Our target is an ABM domain-containing protein, with this sequence: MIIIHATFHVNSAEQDTFLEEIQPLIAASRAESGNVFYGLQKDTEKENVYTMVEVWQDIQAVASHNSSEHFTSFSAKAKELLTEPLDVKIFEGQQLNK

Our binder is a nanobody, and it starts out like this: EVQLVESGGRLVRTGGSLRLSCAASGFTVENAMMGWFRQAPGKEREVVAAILPVAGGTWHADFVKGRFTISRDNAKNTVYLQMNSLKPEDTAVYYCAAMLRLPGKKPEWYWGQGTQVTVSS

Predicted complex (target, then binder):
């Protein structure tokens, strides 16, 4: 499985817009056949910081997601909403518990 | 027209280093997931490394981790694979690839012609 942590540093003035615009991305991403998990998390210690936690079956699923309309559409909009470039970390592994 | 042109493949000795280049045209490398794949004779093509669009998060297969590094130069529209500590088992044709969604089509990998890397004992 591929695990992705994508961290958003959102402009304080754009919080409501960011949270509204990201909902279609979340819904469409969860509908992708290769998606295992897709959920937005808010940092409890850093104001205006969110991390998308993603789990994908394999690297092919990640590639399909990154070329999807729902991803590219949001990414274009996100440039206007963020104060820093998106921070992306990628891990490979498997869930050990059943 | 989408084109990917690999270069830099050659014969090197075990333990040597090599940098592969992939010059892209017809799309912007920053906006696509880019990857390096390899295929040895009689074996299936396998993914070596990938770089995500925009943010540029990188992933490397376990068999090359710590030895190979993918990178991107957006100004040159070029992707690189730095290969260090080369082993005979790294001998393969190396392909640059881009995951692209053409109008009216599903997302799929777009491939270069490949560049041969040969690692001698």
């Amino acid at each position: 499985m591929i695990i992705i942590h994508a961290t958003f540093h959102v402009n304080s003035a754009e919080q409501d817009t960011f949270l509204e615009e990201i909902q279609p991305l979340i819904a469409a991403s969860r509908a992708e056949s290769g998606n295992v998990f897709y959920g937005l998390q808010k940092d409890t210690e850093k104001e205006n910081v969110y991390t998308m936690v993603e789990v994908w079956q394999d690297i092919q699923a990640v590639a399909s997601h990154n070329s999807s309309e729902h991803f590219t559409s949001f990414s274009a909009k996100a440039k206007e909403l963020l104060t820093e470039p998106l921070d992306v970390k990628i891990f490979e592994g498997q869930q050990l518990n059943k | 027209e989408v084109q990917l042109v690999e270069s830099g493949g050659r014969l090197v000795r075990t333990g040597g280093s090599l940098r592969l280049s992939c010059a892209a045209s017809g799309f912007t490398v920053e906006n696509a997931m880019m990857g390096w794949f390899r295929q040895a004779p009689g074996k299936e093509r396998e993914v070596v490394a990938a770089i995500l669009p925009v943010a540029g998060g990188t992933w490397h297969a376990d068999f090359v981790k710590g030895r190979f590094t993918i990178s991107r130069d957006n100004a040159k529209n070029t992707v690189y694979l730095q290969m260090n500590s080369l082993k005979p088992e790294d001998t393969a044709v190396y392909y640059c690839a881009a995951m692209l969604r053409l109008p009216g089509k599903k997302p799929e990998w777009y491939w270069g012609q490949g560049t041969q890397v040969t690692v001698s004992s």

The site has two parts. The target's helices present Ile59, Val62 and Ala63 beside the polar Gln60, Asn66, Ser67 and Glu69, while its strands contribute Ile2, Ile4, Val88, Ile90 and the acidic Glu92. Numbering runs sequentially along each chain, without any antibody scheme.

Every structure and every change in binding here is computed, not measured. At each step we make one substitution in the best binder so far, the working design, and compare the two.

## Step 1: Gly57Asp

We begin in the nanobody's CDR2 loop, where Gly57Asp gives a poorer predicted binder. A flexible glycine becomes a charged residue, but neither version can be placed reliably on the target, so contacts offer no explanation.

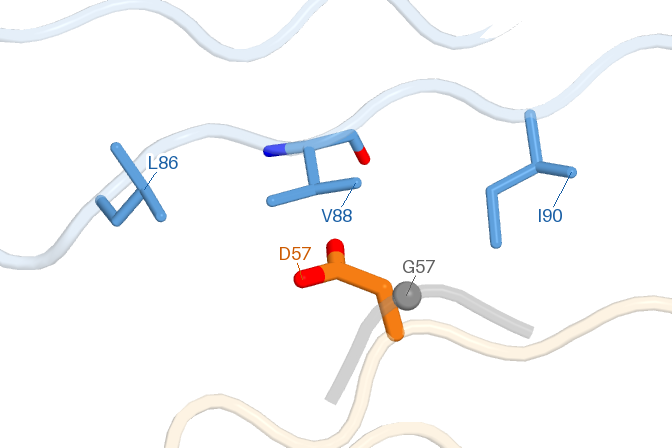
Gly57Asp near target Leu86, Val88 and Ile90, with the old residue in gray, the new one in orange and the target's residues in blue. Throughout, dashed lines are the polar contacts of just the one model drawn; the text follows the consensus of the predictions, so the two can differ.

## Step 2: Thr58Leu

Next door, Thr58Leu leaves predicted binding about the same. This variant can be placed on the target, but its leucine only grazes target Ile90, perhaps too lightly to matter. We keep threonine.

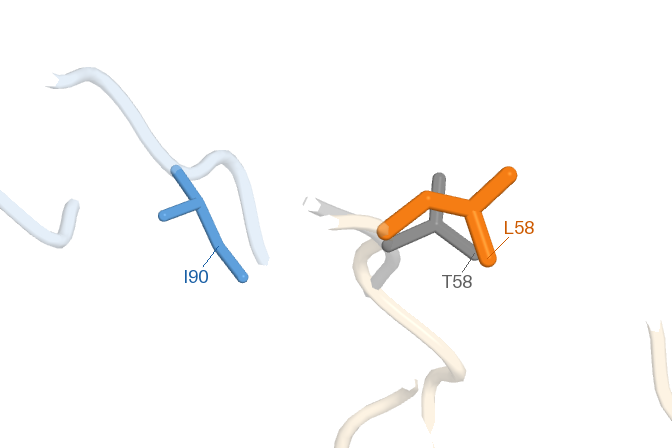
Thr58Leu beside target Ile90.

## Step 3: Gly57Tyr

Back at position 57, the Gly57Tyr variant is a poorer predicted binder. The large ring may be hard to accommodate, though without a dependable model of the complex that remains a guess.

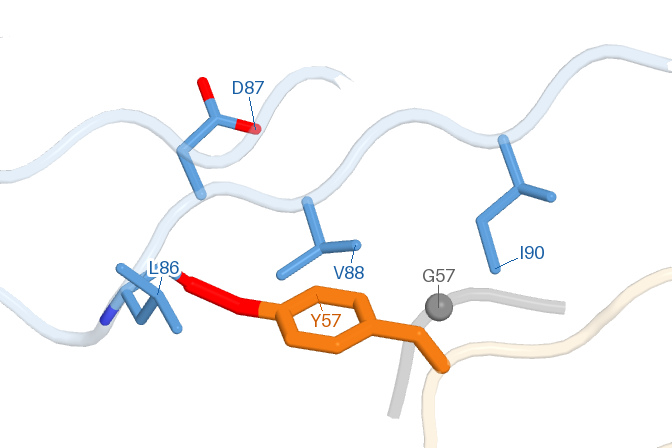
Gly57Tyr with target Leu86, Asp87, Val88 and Ile90.

## Step 4: Met99Leu

In CDR3, Met99Leu also makes a poorer predicted binder. Both side chains are hydrophobic, with leucine shorter and branched. The binder's placement is uncertain before and after, so we cannot trace the loss to a contact.

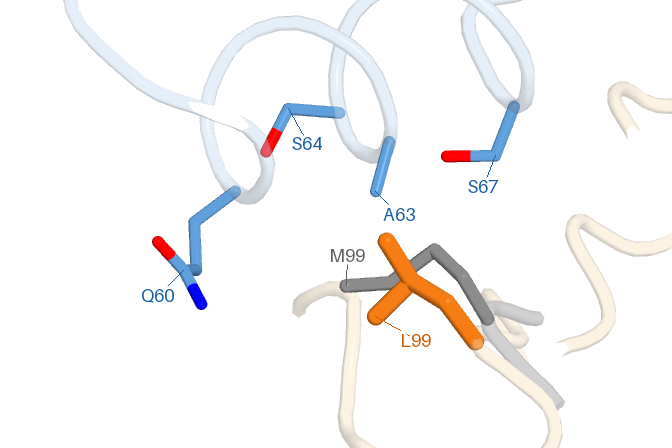
Met99Leu near target Gln60, Ala63, Ser64 and Ser67.

## Step 5: Leu52Asn

With Leu52Asn in CDR2, we get a poorer predicted binder. A polar amide replaces a hydrocarbon of similar size, which hints that the position prefers hydrophobic residues, although there are no trustworthy contacts to check.

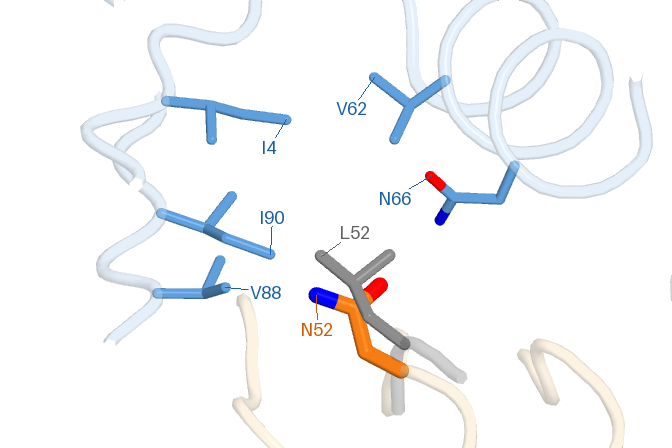
Leu52Asn among target Ile4, Val62, Asn66, Val88 and Ile90.

## Step 6: Trp109Val

The CDR3 substitution Trp109Val yields a poorer predicted binder. Valine offers much less surface than tryptophan, but the docking stays too uncertain to say what is lost. Our working design is still the starting sequence.

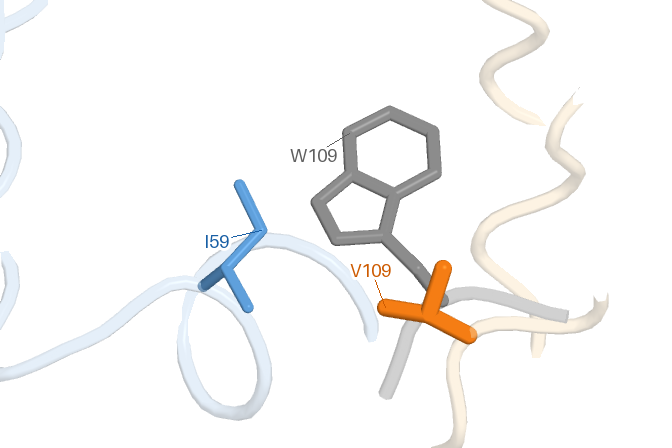
Trp109Val near target Ile59, with the old binder laid onto the new pose.

## Step 7: Met33Phe

Now to CDR1, where Met33Phe produces a better predicted binder. Where the starting design has no reliable placement, this one settles with its phenylalanine against target Ile59, Val62 and Ala63. A rigid, flat ring plausibly anchors this hydrophobic helical patch better than flexible methionine. We carry Phe33 forward.

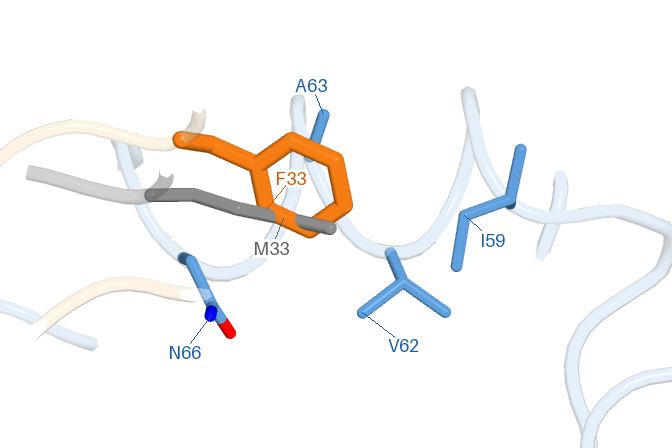
Met33Phe with target Ile59, Val62, Ala63 and Asn66.

## Step 8: Gly57Ala

Add Gly57Ala, and the result is a better predicted binder. Glycine makes no lasting contact here, whereas alanine rests on target Val88 and Ile90. Its methyl group seems to suit these hydrophobic strand residues, and it may also steady the loop. Ala57 joins the working design.

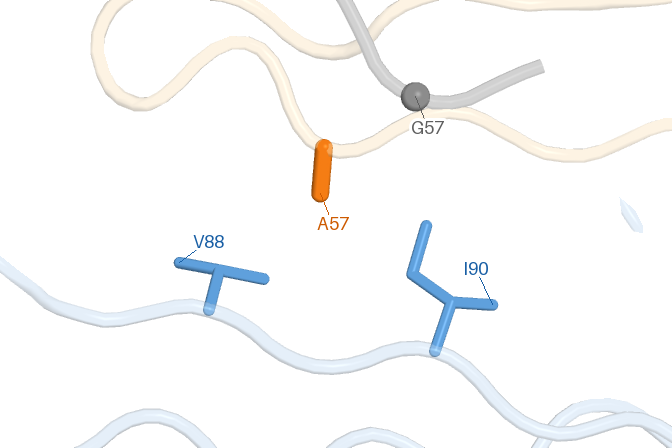
Gly57Ala beside target Val88 and Ile90.

## Step 9: Ala57Leu

Enlarging that residue with Ala57Leu gives us a poorer predicted binder. Leucine keeps target Ile90 but loses Val88. Elsewhere, the binder's Leu52, Pro53 and Trp59 part from target Ile90, Asn66 and Ile2, respectively. The extra bulk probably nudges CDR2 out of place, and alanine stays.

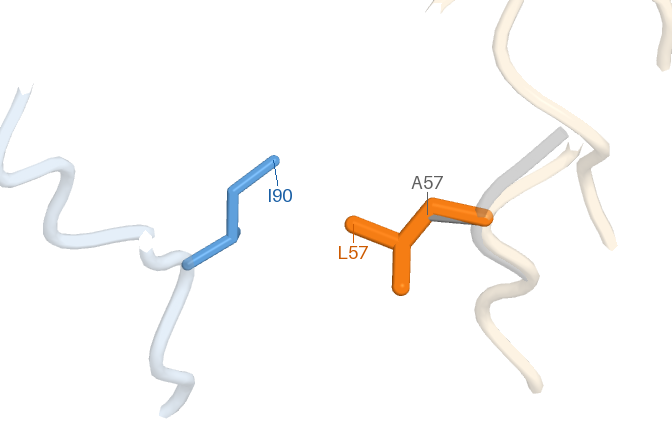
Ala57Leu near target Ile90, with the old binder laid onto the new pose.

## Step 10: Leu52Trp

The Leu52Trp variant is about as good a predicted binder as the working design. Leucine touches target Ile90, and tryptophan reaches Ile59 and Val62 as well. However, the binder's Pro53 loses target Asn66, its Ala57 loses Ile90, and its Trp59 loses Ile2. Gains and losses appear to cancel, and we keep leucine.

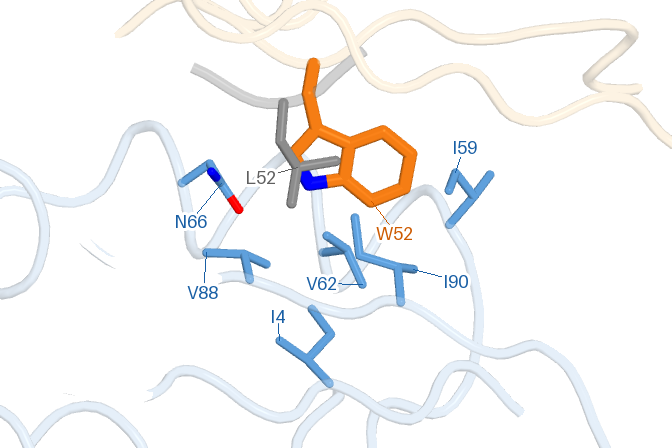
Leu52Trp among target Ile4, Ile59, Val62, Asn66, Val88 and Ile90.

## Step 11: Pro53Thr

One residue along, Pro53Thr makes for a poorer predicted binder. Proline lies against target Asn66, while threonine hydrogen-bonds to it. The binder's Val54 picks up target Val88, but its Ala57 and Trp59 let go of target Ile90 and Ile2. Proline's hold on the loop's shape may be worth more than the new bond.

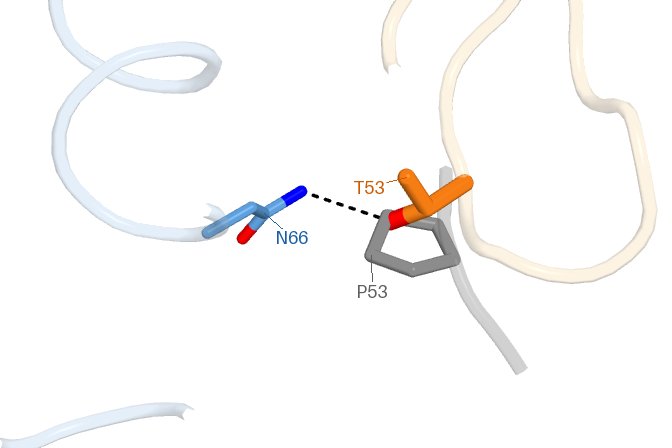
Pro53Thr beside target Asn66.

## Step 12: Trp59His

Still in CDR2, Trp59His makes little difference to predicted binding. Tryptophan spans target Ile2, Ile59, Ile90 and Glu92, and hydrogen-bonds to that glutamate. Histidine preserves all of this except the Ile2 contact, so a smaller ring with a hydrogen-bond donor seems adequate. The working design retains tryptophan.

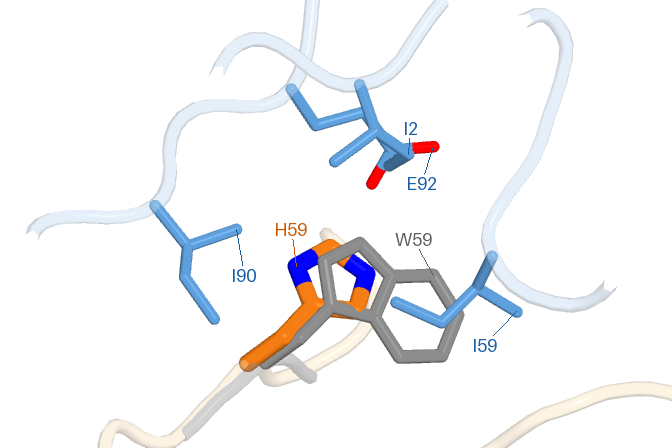
Trp59His with target Ile2, Ile59, Ile90 and Glu92.

## Step 13: Met99Arg

Returning to CDR3, we find that Met99Arg gives a better predicted binder. Both residues lean on target Ala63, but methionine hydrogen-bonds to target Ser67 through backbone, whereas arginine can use its side chain. That polar tip may explain the gain, even though binder Ala57 loses target Ile90, and binder Arg101 loses both its bond to the Ser67 backbone and its contact with Glu69. We carry Arg99 forward.

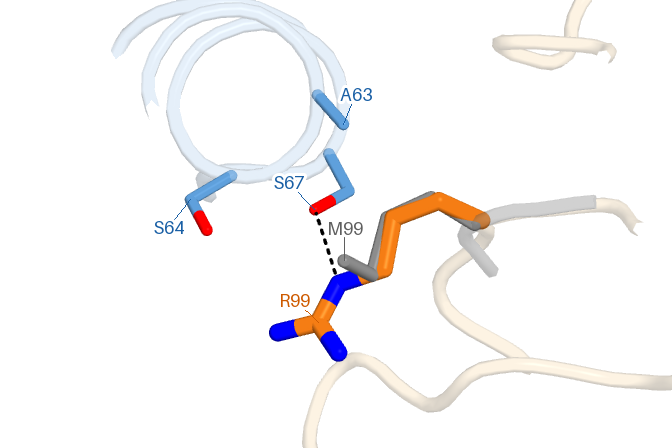
Met99Arg near target Ala63, Ser64 and Ser67.

## Step 14: Trp109Asp

A poorer predicted binder comes from Trp109Asp. Tryptophan covers target Ala63, while aspartate finds no stable partner. The binder's Arg99 and Arg101 gain packing against target Ser67 and Glu69, evidently too little to compensate. Together with the valine result, this suggests that position 109 needs a broad hydrophobic surface.

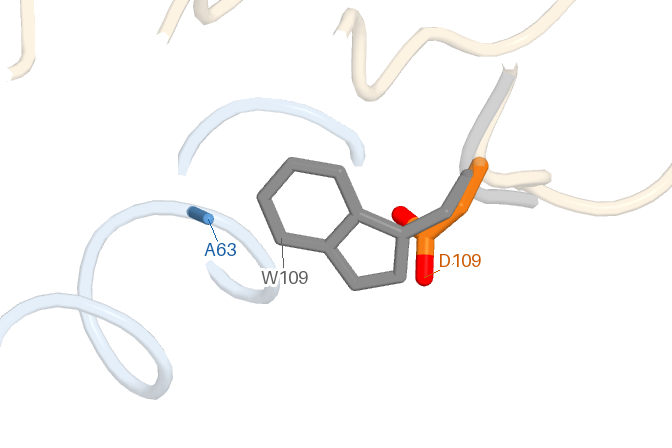
Trp109Asp beside target Ala63.

## Step 15: Trp59Arg

With Trp59Arg, the nanobody is a far poorer predicted binder. Tryptophan's ring bridges the target's isoleucines and Glu92, and once it is replaced the complex can no longer be modelled with confidence. You might expect arginine to pair with the glutamate, but charge apparently cannot stand in for the ring that tryptophan and histidine both provide.

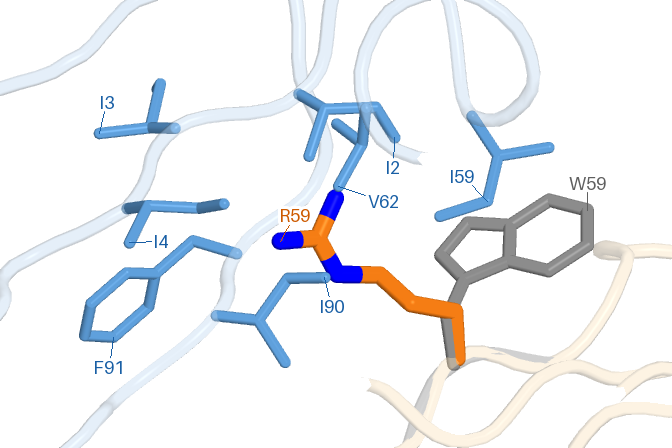
Trp59Arg laid onto the earlier design's pose, among target residues including Ile2, Ile4, Ile59, Val62 and Ile90.

## Step 16: Leu100Phe

Leu100Phe, in CDR3, gives neither a clearly better nor a clearly poorer predicted binder. Either side chain merely brushes target Ser67, so the ring probably has little to work with. Binder Arg101 regains target Glu69 without evident benefit, and leucine stays.

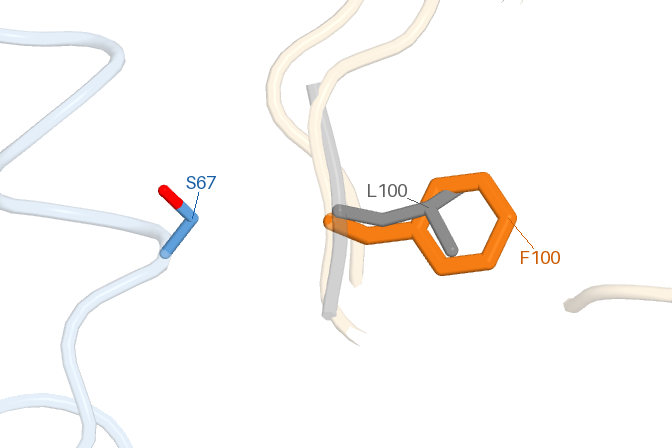
Leu100Phe beside target Ser67.

## Step 17: Ala57Phe

In CDR2, Ala57Phe leaves us with a far poorer predicted binder. Alanine sits on target Val88, whereas phenylalanine meets Ile90 instead. The binder's Val47 gains target Gln60, but its Phe33 and Leu52 both lose target Val62, and its Pro53 loses Asn66. The ring seems to lever the binder away from its helical contacts.

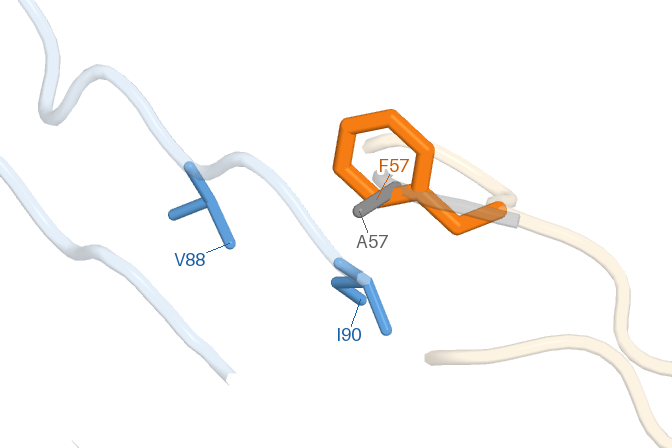
Ala57Phe with target Val88 and Ile90.

## The design and its interface

The best design overall combines Met33Phe, Gly57Ala and Met99Arg. It is a far better predicted binder than the start, with a confidently modelled interface, and it reads: EVQLVESGGRLVRTGGSLRLSCAASGFTVENAFMGWFRQAPGKEREVVAAILPVAGATWHADFVKGRFTISRDNAKNTVYLQMNSLKPEDTAVYYCAARLRLPGKKPEWYWGQGTQVTVSS

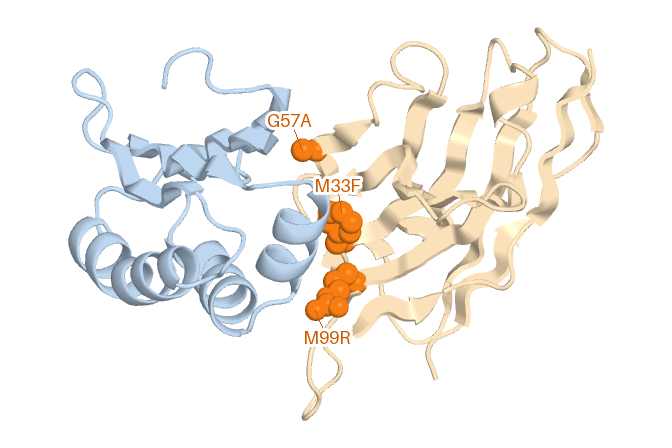
The whole final complex, with the target in pale blue, the binder in pale orange, and the side chains from Met33Phe, Gly57Ala and Met99Arg as orange spheres.

So what does this target want? On the helical side, the predictions favor an aromatic ring at binder position 33, over target Ile59, Val62 and Ala63. They favor tryptophan at 109 against Ala63, and arginine at 99, whose long chain and polar tip serve Ala63 and Ser67 together.

In CDR2, they favor a hydrophobic residue at 52, where leucine finishes against target Val62, and proline at 53 against target Asn66. Binder position 57 does best with a small methyl group on target Val88. Binder position 59 calls for a ring that can lie on the target's isoleucines and hydrogen-bond to Glu92, either tryptophan or histidine.

The substitutions tried at binder positions 58 and 100 change little. The binder's Val47, Ala50, Ala55 and Pro107 also touch the target, and its Asp62 lies near the like charge of target Glu92, but none of these is tested.

The predictions argue against bulk or negative charge at binder position 57, asparagine at 52, threonine at 53, arginine at 59, leucine at 99 and small residues at 109. Above all, they suggest judging a new contact alongside what it displaces, because a larger side chain here can cost its neighbors their grip.